# Fitting a helical minibinder to RNA 2',3'-cyclic phosphodiesterase

The surface covered on this RNA 2',3'-cyclic phosphodiesterase, from an unclassified Candidatus Omnitrophota bacterium, is built of strands and their adjoining loops. It mixes arginines, lysines and glutamates with hydroxyl groups and nonpolar side chains. An 89-residue minibinder meets it mainly through its first helix.

Target sequence: MRTFIAIELSAQIHESLAQIQAHLKYSGADVKWVENNNIHLTLKFLGEVDDKKVEEVKANLEAIAKETRPFEITLKDVGAFPKIDYPRVIWAGLDKGVQESKVLAEKIDEALSGIGFEKEARPFAAHLTIGRVRSPKNKAALKEKILSLHSTSYAACPKQSINSIFLFQSTLTPSGSIYTKLHEALLQRVI

Starting binder sequence: DEKLINLMDAFLQDSWRQVANAEEQAEKDGSTKALEKAAKKLAKQMSDKDAEAILKLAETPEGQKELEQYEEFDPKVAFIFKRVLKLKQ

A model of the two together, with the target as the first chain:
């Protein structure tokens, strides 16, 4: 089954991302916007994994989660990969939780390399994918709208406490991916 | 109406850093070697079931038109995707 490990976003974070997507839609750019409920923070993509290996992944996630304190995330900035003048993927960034999510992703990457998963070639960079650019239509207007978000305070500065990491199954469809939770690993309880 | 490219985007959704890395390296090398390497790795991540579904769409006149239009926009990503599909045939 096609699987990945991720942090699930709260309703408040999803609402802020929906406002960002709505604002960027006014650019008239040719973008396939990620369905709001599907936006997540991916820690590691695993690809095709058989049932036995899925159980090994779950066990590793449980061990890592028990040693990881809950942390807070907040949104900051919007950008594009590979760069704003050559946009292909539109993303929202984090402010709080950048270092904590990086450490967590690196622990997962290291642990799973011990059971046969390939290590990531580049350091983890926290980002929330919100859209895919499909043509150069209105590229300049898109850039303008992205940059305007850097100078504007979000209407609310939502915080989310991260208490779990999840293993998801991904099913490909022409309308987008369908995600199914395979496992929830609770982070360390704070006394 | 954009079924093939929607499936491509869904397949690549969590791999765009890997794709971007391959594009950067191909620019530095002046060759397609990095794009080929990325395609081989990504092909291992595509199930035979998903490959069958995507290949059926790619055979249609509509799917061919979608891919040609996308290739005009982003030829390196199109190269990677077309190579993944060839490896899955």
């Amino acid at each position: 089954m096609r699987t990945f490990i991720a942090i699930e976003l709260s309703a408040q974070i999803h609402e802020s991302l929906a406002q960002i997507q709505a604002h960027l839609k006014y650019s008239g750019a040719d973008v396939k916007w990620v369905e709001n409920n599907n936006i997540h923070l991916t820690l590691k993509f695993l690809g095709e994994v058989d049932d036995k290996k899925v159980e090994e992944v779950k066990a590793n996630l449980e061990a890592i989660a028990k040693e990881t304190r809950p942390f807070e995330i907040t949104l900051k900035d919007v950008g594009a990969f590979p760069k704003i003048d050559y946009p292909r993927v539109i993303w929202a960034g984090l402010d709080k939780g950048v270092q904590e999510s990086k450490v967590l992703a690196e622990k997962i990457d290291e642990a799973l390399s011990g059971i046969g998963f390939e290590k990531e070639a580049r350091p983890f960079a926290a980002h929330l994918t919100i859209g895919r650019v499909r043509s150069p239509k209105n590229k300049a207007a898109l850039k303008e709208k992205i940059l305007s978000l850097h100078s504007t305070s979000y209407a609310a500065c939502p915080k989310q406490s991260i208490n779990s990491i999840f293993l998801f199954q991904s099913t490909l469809t022409p309308s987008g991916s369908i995600y199914t939770k395979l496992h929830e690993a609770l982070l360390q309880r704070v006394i | 109406d954009e079924k093939l490219i929607n499936l491509m985007d869904a397949f690549l959704q969590d791999s765009w850093r890997q794709v971007a890395n391959a594009e950067e390296q191909a620019e530095k090398d002046g060759s397609t070697k990095a794009l080929e390497k990325a395609a081989k790795k990504l092909a291992k991540q595509m199930s035979d079931k998903d490959a069958e579904a995507i290949l059926k769409l790619a055979e249609t006149p509509e799917g061919q038109k979608e891919l040609e239009q996308y290739e005009e926009f982003d030829p390196k990503v199109a190269f990677i995707f077309k190579r993944v599909l060839k490896l899955k045939q």

All structures and changes in binding described here come from computation, and none from experiment. Each trial makes mutations in the incumbent, the best binder so far, and is judged against it.

## Trial 1: I5L+W16Y

I5L+W16Y is predicted to bind about as well as the starting design, which remains the incumbent. In the binder's first helix, Leu5 keeps isoleucine's contact with target Arg134 and adds a hydrogen bond from its own backbone. Tyr16 touches target Val89 as tryptophan does, but trades Arg132 for Phe81. Both mutations preserve side-chain character, which may explain the even result.

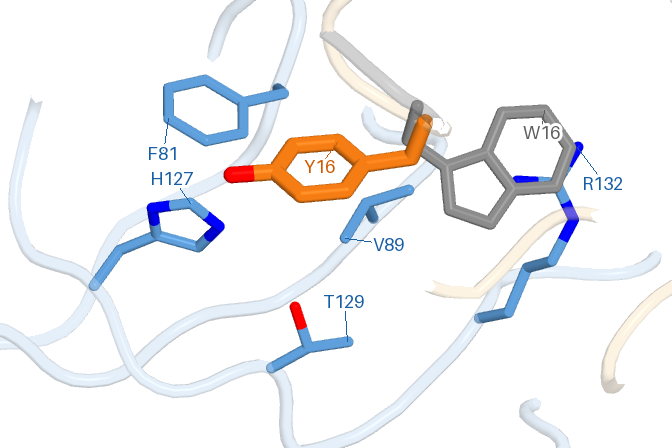
W16Y beside target Phe81, Val89 and Arg132, with the old side chain gray, the new one orange and target residues blue. In every panel, a dashed line is a polar contact in that particular model; some don't hold up in repeat predictions, and the text doesn't count them.

## Trial 2: L7M+Q13K

L7M+Q13K is computed to be strongly unfavorable. Binder Met7 retains leucine's contacts with target Leu172, Thr173 and Pro174, while Lys13 keeps glutamine's hydrogen bond to target Tyr179 and also reaches Val34. Binder Lys41 loses its salt bridge to target Glu118, but the contacts hardly explain so large a decline. An added positive charge may suit this arginine-rich site poorly.

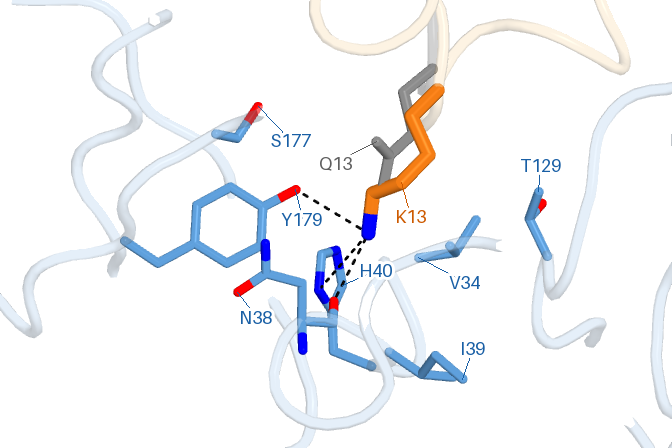
Q13K among target Val34, His40 and Tyr179.

## Trial 3: L7F+A10R

The L7F+A10R variant is expected to be a much weaker binder. Its Phe7 touches only Leu172 of the target stretch that leucine covers. Arg10, replacing an alanine that merely grazes the surface, meets target Gly176 and hydrogen-bonds to the Thr173 backbone. Binder Glu2 loses its salt bridge to target Arg134, and binder Asn6 its hydrogen bond to the Pro174 backbone, suggesting that the added bulk displaces the start of the helix.

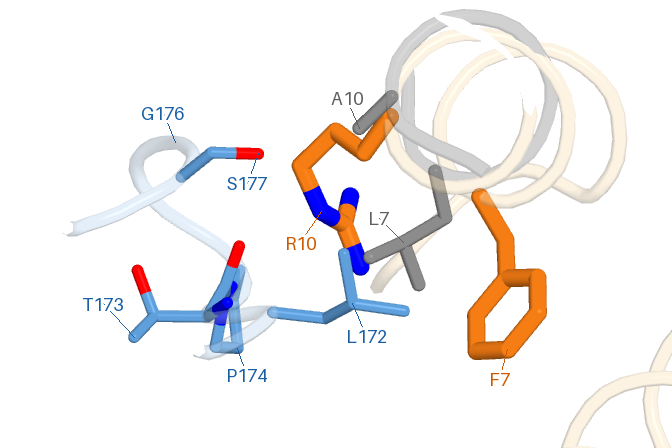
A10R and L7F along target Leu172, Thr173, Pro174 and Gly176.

## Trial 4: D14W+F73S

D14W+F73S is far inferior by the score. In the incumbent, Asp14 hydrogen-bonds to target Thr42 and touches Phe45, while Phe73, in the fourth helix, lies against target Arg88 and Val133 through Pro136. The variant cannot be placed reliably, so its contacts are unknown. Tryptophan may be too large for the aspartate's site.

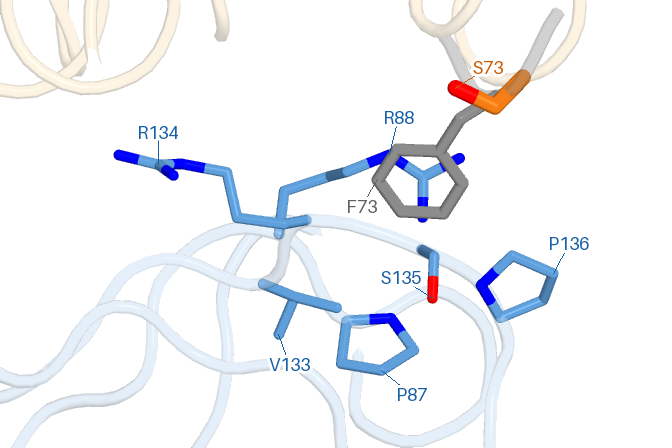
F73S near target Arg88 and Val133 through Pro136, with the variant laid onto the incumbent's pose.

## Trial 5: L7Q+Q13R

With L7Q+Q13R, the design is predicted to bind much worse. Binder Gln7 exchanges leucine's nonpolar packing for a hydrogen bond to the backbone of target Pro174, while binder Asn6 loses its own bond there. Arg13 rests on target Val34 without glutamine's bond to Tyr179. As in trial 2, losing Leu7 cannot be separated from putting a positive charge at position 13.

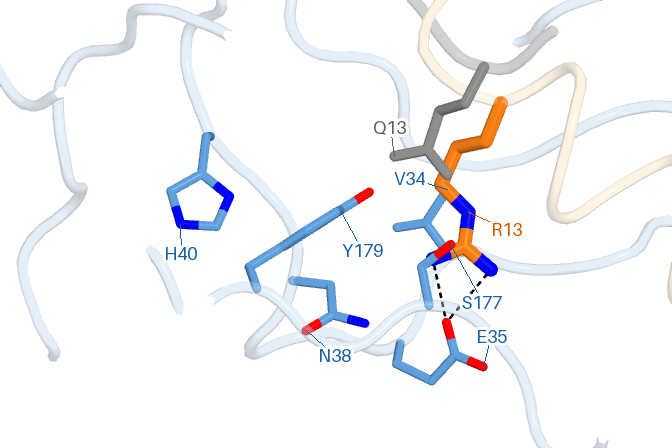
Q13R near target Val34, Ser177 and Tyr179.

## Trial 6: E2Q+A10N

E2Q+A10N is expected to hurt. In the binder's opening loop, neutral Gln2 reduces the salt bridge with target Arg134 to a hydrogen bond. Asn10 reaches further than alanine, touching target Leu172 and Gly176 and bonding to the Thr173 backbone, but binder Asn6 again loses its bond to target Pro174. The new contacts apparently fail to repay these losses.

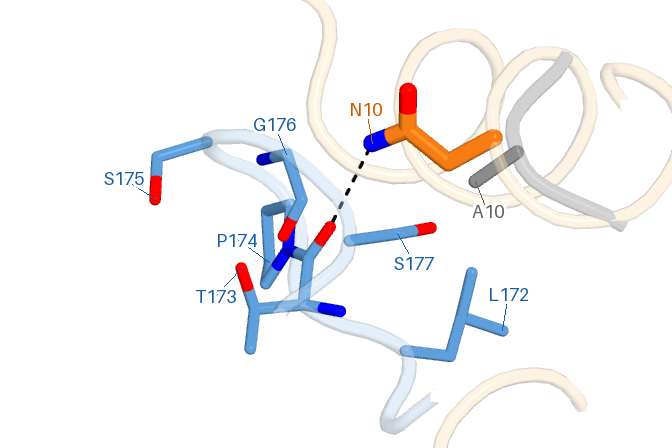
A10N beside target Leu172, Thr173 and Gly176.

## Trial 7: Q13E+F73D

Q13E+F73D is computed to be roughly neutral and is not kept. Binder Glu13 hydrogen-bonds to target Ser177 as well as Tyr179, whereas Asp73 gives up phenylalanine's broad contact and only brushes target Arg134. Binder Asn6 and Asp9 gain polar links to target Lys32 while shedding other contacts. Gains may offset losses, and a ring at position 73 appears dispensable in this combination.

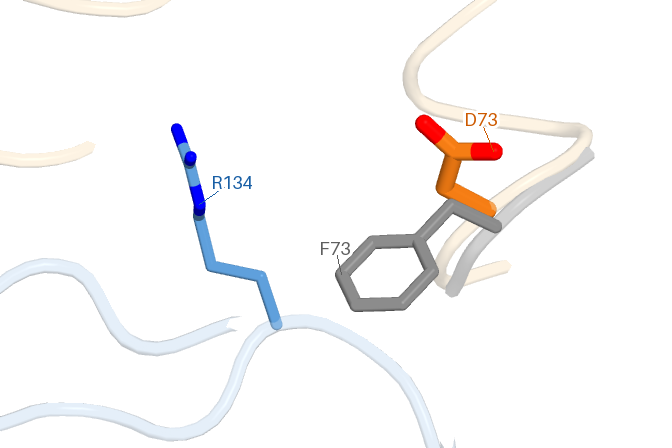
F73D near target Arg134, with the old binder laid onto the new pose.

## Trial 8: F11D+D50Y

By the score, F11D+D50Y is greatly inferior. The incumbent's Phe11 lies against target Arg2 and Leu172, and its Asp50, in the third helix, touches Leu172 close to the like charge of target Glu48. The variant's placement is too uncertain to read contacts from. Losing the aromatic packing may outweigh any relief of repulsion.

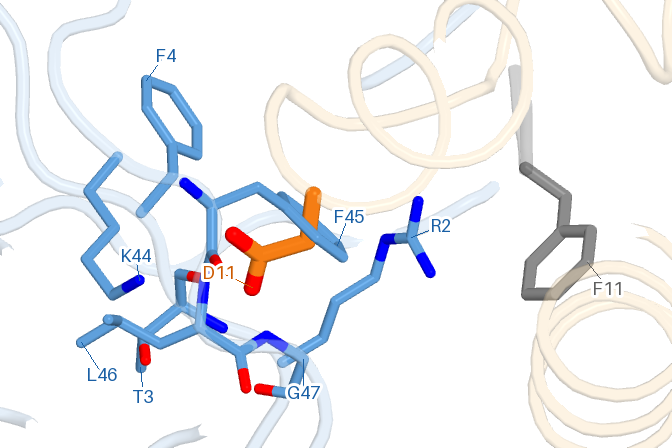
F11D near target Arg2 and Phe45, with the variant laid onto the incumbent's pose.

## Trial 9: N6Q+F11Y

N6Q+F11Y is expected to hurt severely. Binder Gln6, one methylene longer than asparagine, loses the hydrogen bonds to target Arg134 and the Pro174 backbone. Tyr11 holds on to target Arg2 but leaves Leu172, and binder Asp9 loses its salt bridge to Arg134. Chemically modest mutations can be costly, presumably when the original fit depends on exact length or shape.

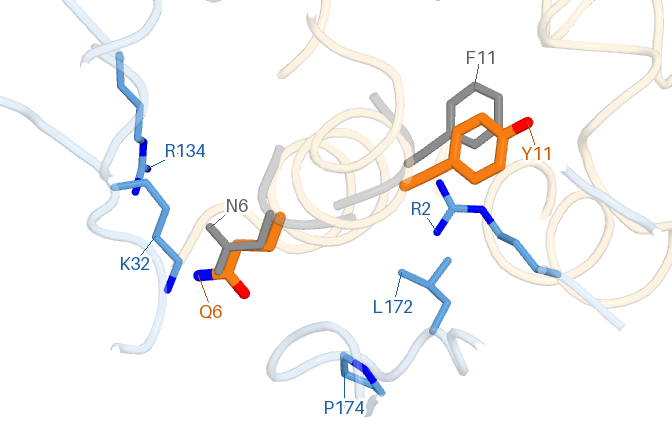
F11Y and N6Q with target Arg2, Arg134, Leu172 and Pro174.

## Trial 10: L7S+R17F

L7S+R17F is predicted to bind worse. Midway along the binder's first helix, Phe17 keeps arginine's contact with target His127 and adds the nonpolar Phe81, Val89 and Trp91. Small Ser7, however, scarcely reaches target Leu172, and binder Asn6 loses its bond to target Pro174. The loss of leucine's packing could be masking a useful aromatic contact.

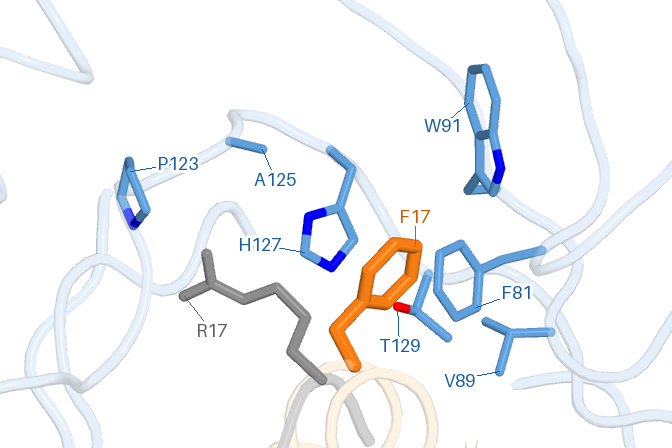
R17F among target Phe81, Val89, Trp91 and His127.

## Trial 11: K41Y+D74S

The pair K41Y+D74S is computed to be unfavorable. Lys41, in the binder's second helix, forms a salt bridge with target Glu118, and Asp74, in a binder loop, forms one with target Arg88. Their uncharged replacements make almost no contact. Binder Glu23 picks up Arg88, but this seems insufficient to replace the lost charge pairs.

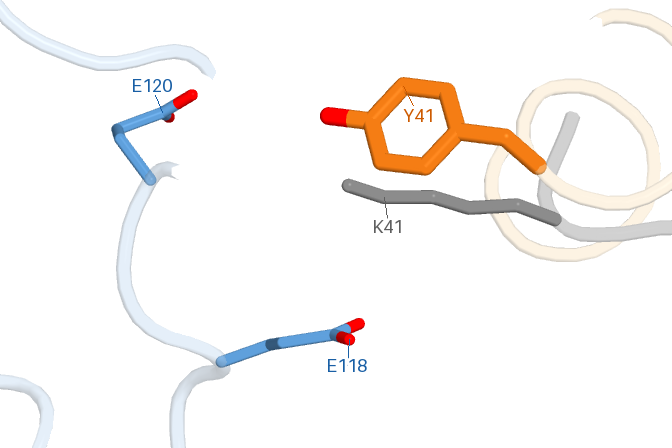
K41Y near target Glu118 and Glu120.

## Trial 12: I5L+E23Y

I5L+E23Y is predicted to bind better and becomes the incumbent. Binder Leu5 rests on target Arg134 just as isoleucine does. Further along the first helix, Glu23 has no steady partner, whereas Tyr23 lies against target Phe81 and Pro82, whose rings suit an aromatic neighbor. Binder Trp16 also gains Phe81. Since I5L appears in the neutral first trial, tyrosine is the likelier cause, though it is not tested alone.

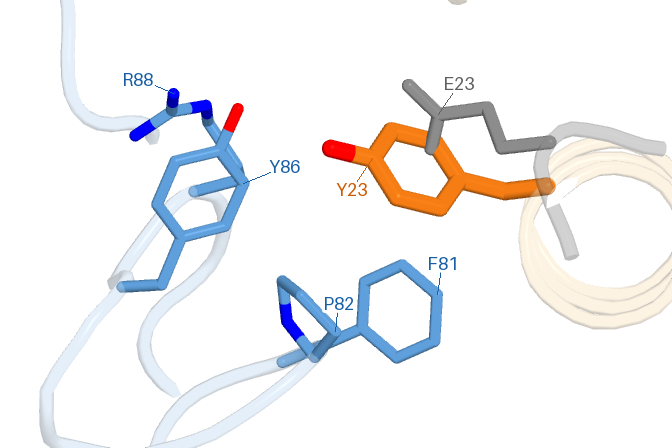
E23Y beside target Phe81, Pro82, Tyr86 and Arg88.

## Trial 13: R17P+N21L

R17P+N21L is expected to make little difference and is not carried forward. In the new incumbent, Arg17 touches target Glu120 and Phe124 and hydrogen-bonds to the Arg122 backbone. Proline surrenders nearly all of this, while binder Leu21 keeps asparagine's contact with Arg122. Proline also tends to disturb helices, and the contacts leave its tolerance here unexplained.

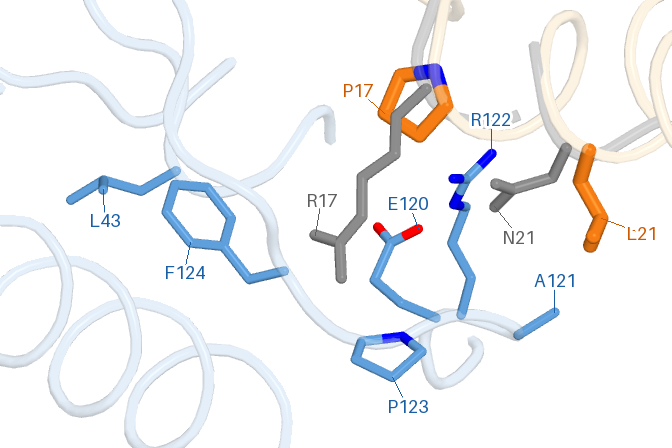
R17P and N21L near target Glu120, Arg122 and Phe124.

## Trial 14: D14Q+F73T

A weaker binder is expected from D14Q+F73T. The incumbent's Asp14 now forms a salt bridge with target Arg2 and hydrogen bonds with Ser170 and Tyr179. Glutamine bonds to target Thr42 and Tyr179 but cannot supply the charge. Binder Thr73 only skims the target loop from Arg134 to Pro136 that phenylalanine covers. Either loss could account for the result.

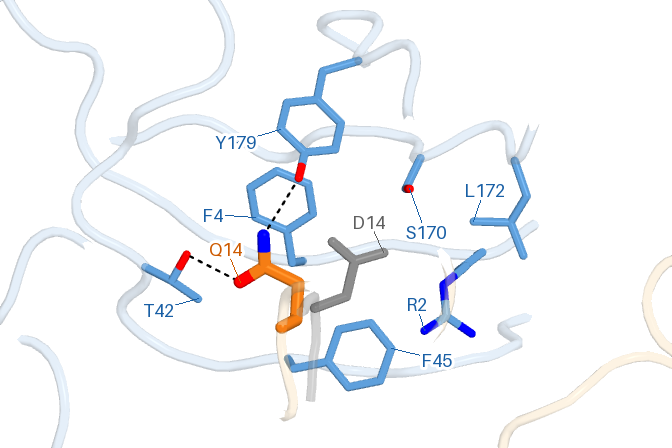
D14Q among target Arg2, Thr42, Phe45, Ser170 and Tyr179.

## Trial 15: D14G+N21Q

D14G+N21Q is inferior by the score. Glycine removes the binder's salt bridge to target Arg2 and its bonds to Ser170 and Tyr179, and may loosen the helix. Binder Gln21 still touches target Arg122, so the missing aspartate is the more plausible cause.

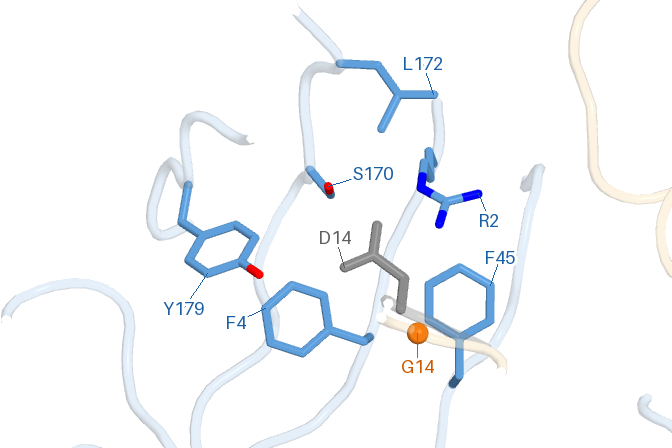
D14G near target Arg2, Phe45, Ser170 and Tyr179.

## Trial 16: L7D+K28R

Together, L7D+K28R are expected to hurt. Binder Asp7 touches target Leu172 but not Thr173 or Pro174, and Pro174 also loses its contact with binder Lys3 and its bond to Asn6. Binder Arg28, like the lysine it replaces, holds a positive charge near target Arg122. The variant seems to sacrifice nonpolar packing while leaving a repulsion in place.

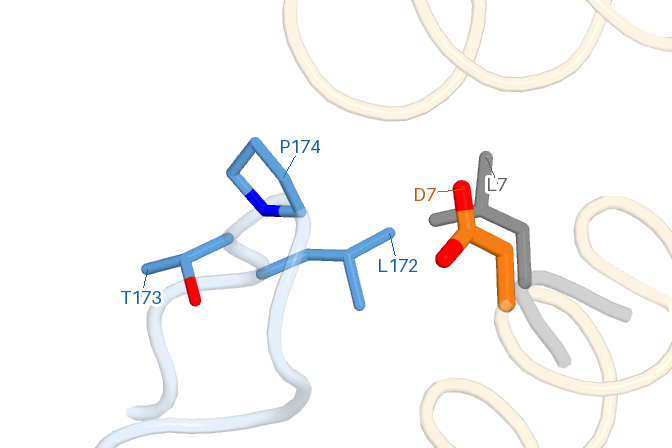
L7D beside target Leu172, Thr173 and Pro174.

## Trial 17: D50F+D74W

D50F+D74W is computed to be highly unfavorable. Binder Phe50 keeps contact with target Leu172 and removes the like charge near Glu48, while Trp74 touches target Arg88 without aspartate's salt bridge. Binder Lys3, Leu5 and Leu7 all lose contacts, which suggests that the large rings shift how the first helix sits.

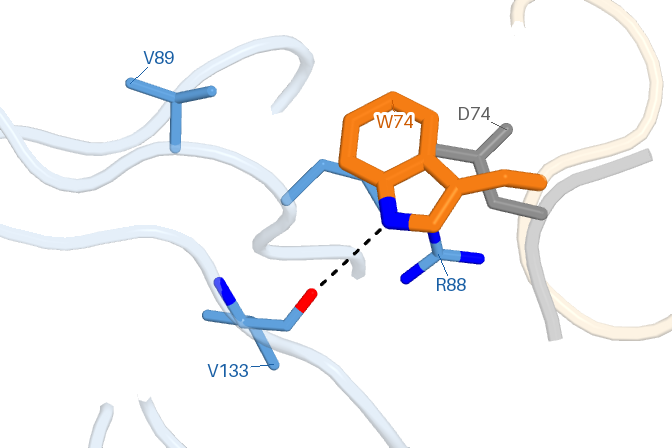
D74W near target Arg88, Val89 and Val133.

## Trial 18: E24M+K41R

E24M+K41R is superior by the score and replaces the incumbent. Binder Met24 gives up glutamate's salt bridge with target Arg122 but stays on Phe81, a natural partner for a nonpolar chain. Arg41 keeps lysine's salt bridge to target Glu118, bonds to its backbone and also pairs with Glu120, despite lying near target Lys44. Its broad guanidinium group plausibly spans the acidic pair better. Either mutation may supply the gain, which comes even as binder Phe11 loses its target contacts.

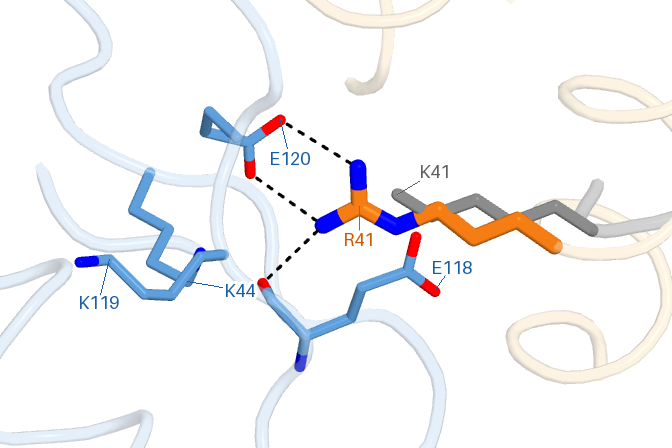
K41R with target Lys44, Glu118 and Glu120.

## The final design: I5L+E23Y+E24M+K41R

The best design combines the mutations of trials 12 and 18. It is predicted to bind far better than the start, and its interface is modelled with confidence.

Final binder sequence: DEKLLNLMDAFLQDSWRQVANAYMQAEKDGSTKALEKAAKRLAKQMSDKDAEAILKLAETPEGQKELEQYEEFDPKVAFIFKRVLKLKQ

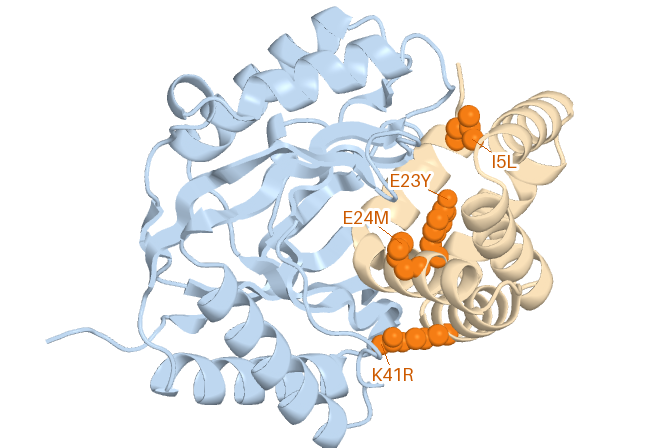
The final complex, with the target pale blue, the binder pale orange and the side chains changed by I5L+E23Y+E24M+K41R as orange spheres.

## What the target wants

The predictions favor a first helix held at several points, although paired mutations make each assignment an inference. Near its start, binder Leu7 covers target Leu172 through Pro174, Asn6 bonds to the Pro174 backbone, and acidic Glu2 and Asp9 pair with target Arg134. In the middle, binder Asp14 offers a short, charged side chain to target Arg2, Ser170 and Tyr179. Further on, aromatic or nonpolar residues at binder positions 16, 23 and 24 gather around target Phe81. Outside this helix, the predictions favor arginine at binder position 41, facing target Glu118 and Glu120, and aspartate at 74, beside target Arg88. Binder positions 17, 21 and 73 tolerate change in some combinations.

The predictions argue against replacing binder Leu7 or Asp14, lengthening Asn6, enlarging Ala10, placing a positive charge at 13, or putting large rings at 50 and 74. More polar residues at binder position 11 also accompany steep declines, although Phe11 is no longer a steady contact in the final model. A recurring warning sign is loss of the hydrogen bond from binder Asn6 to target Pro174: every variant seen to lose it is predicted to bind worse.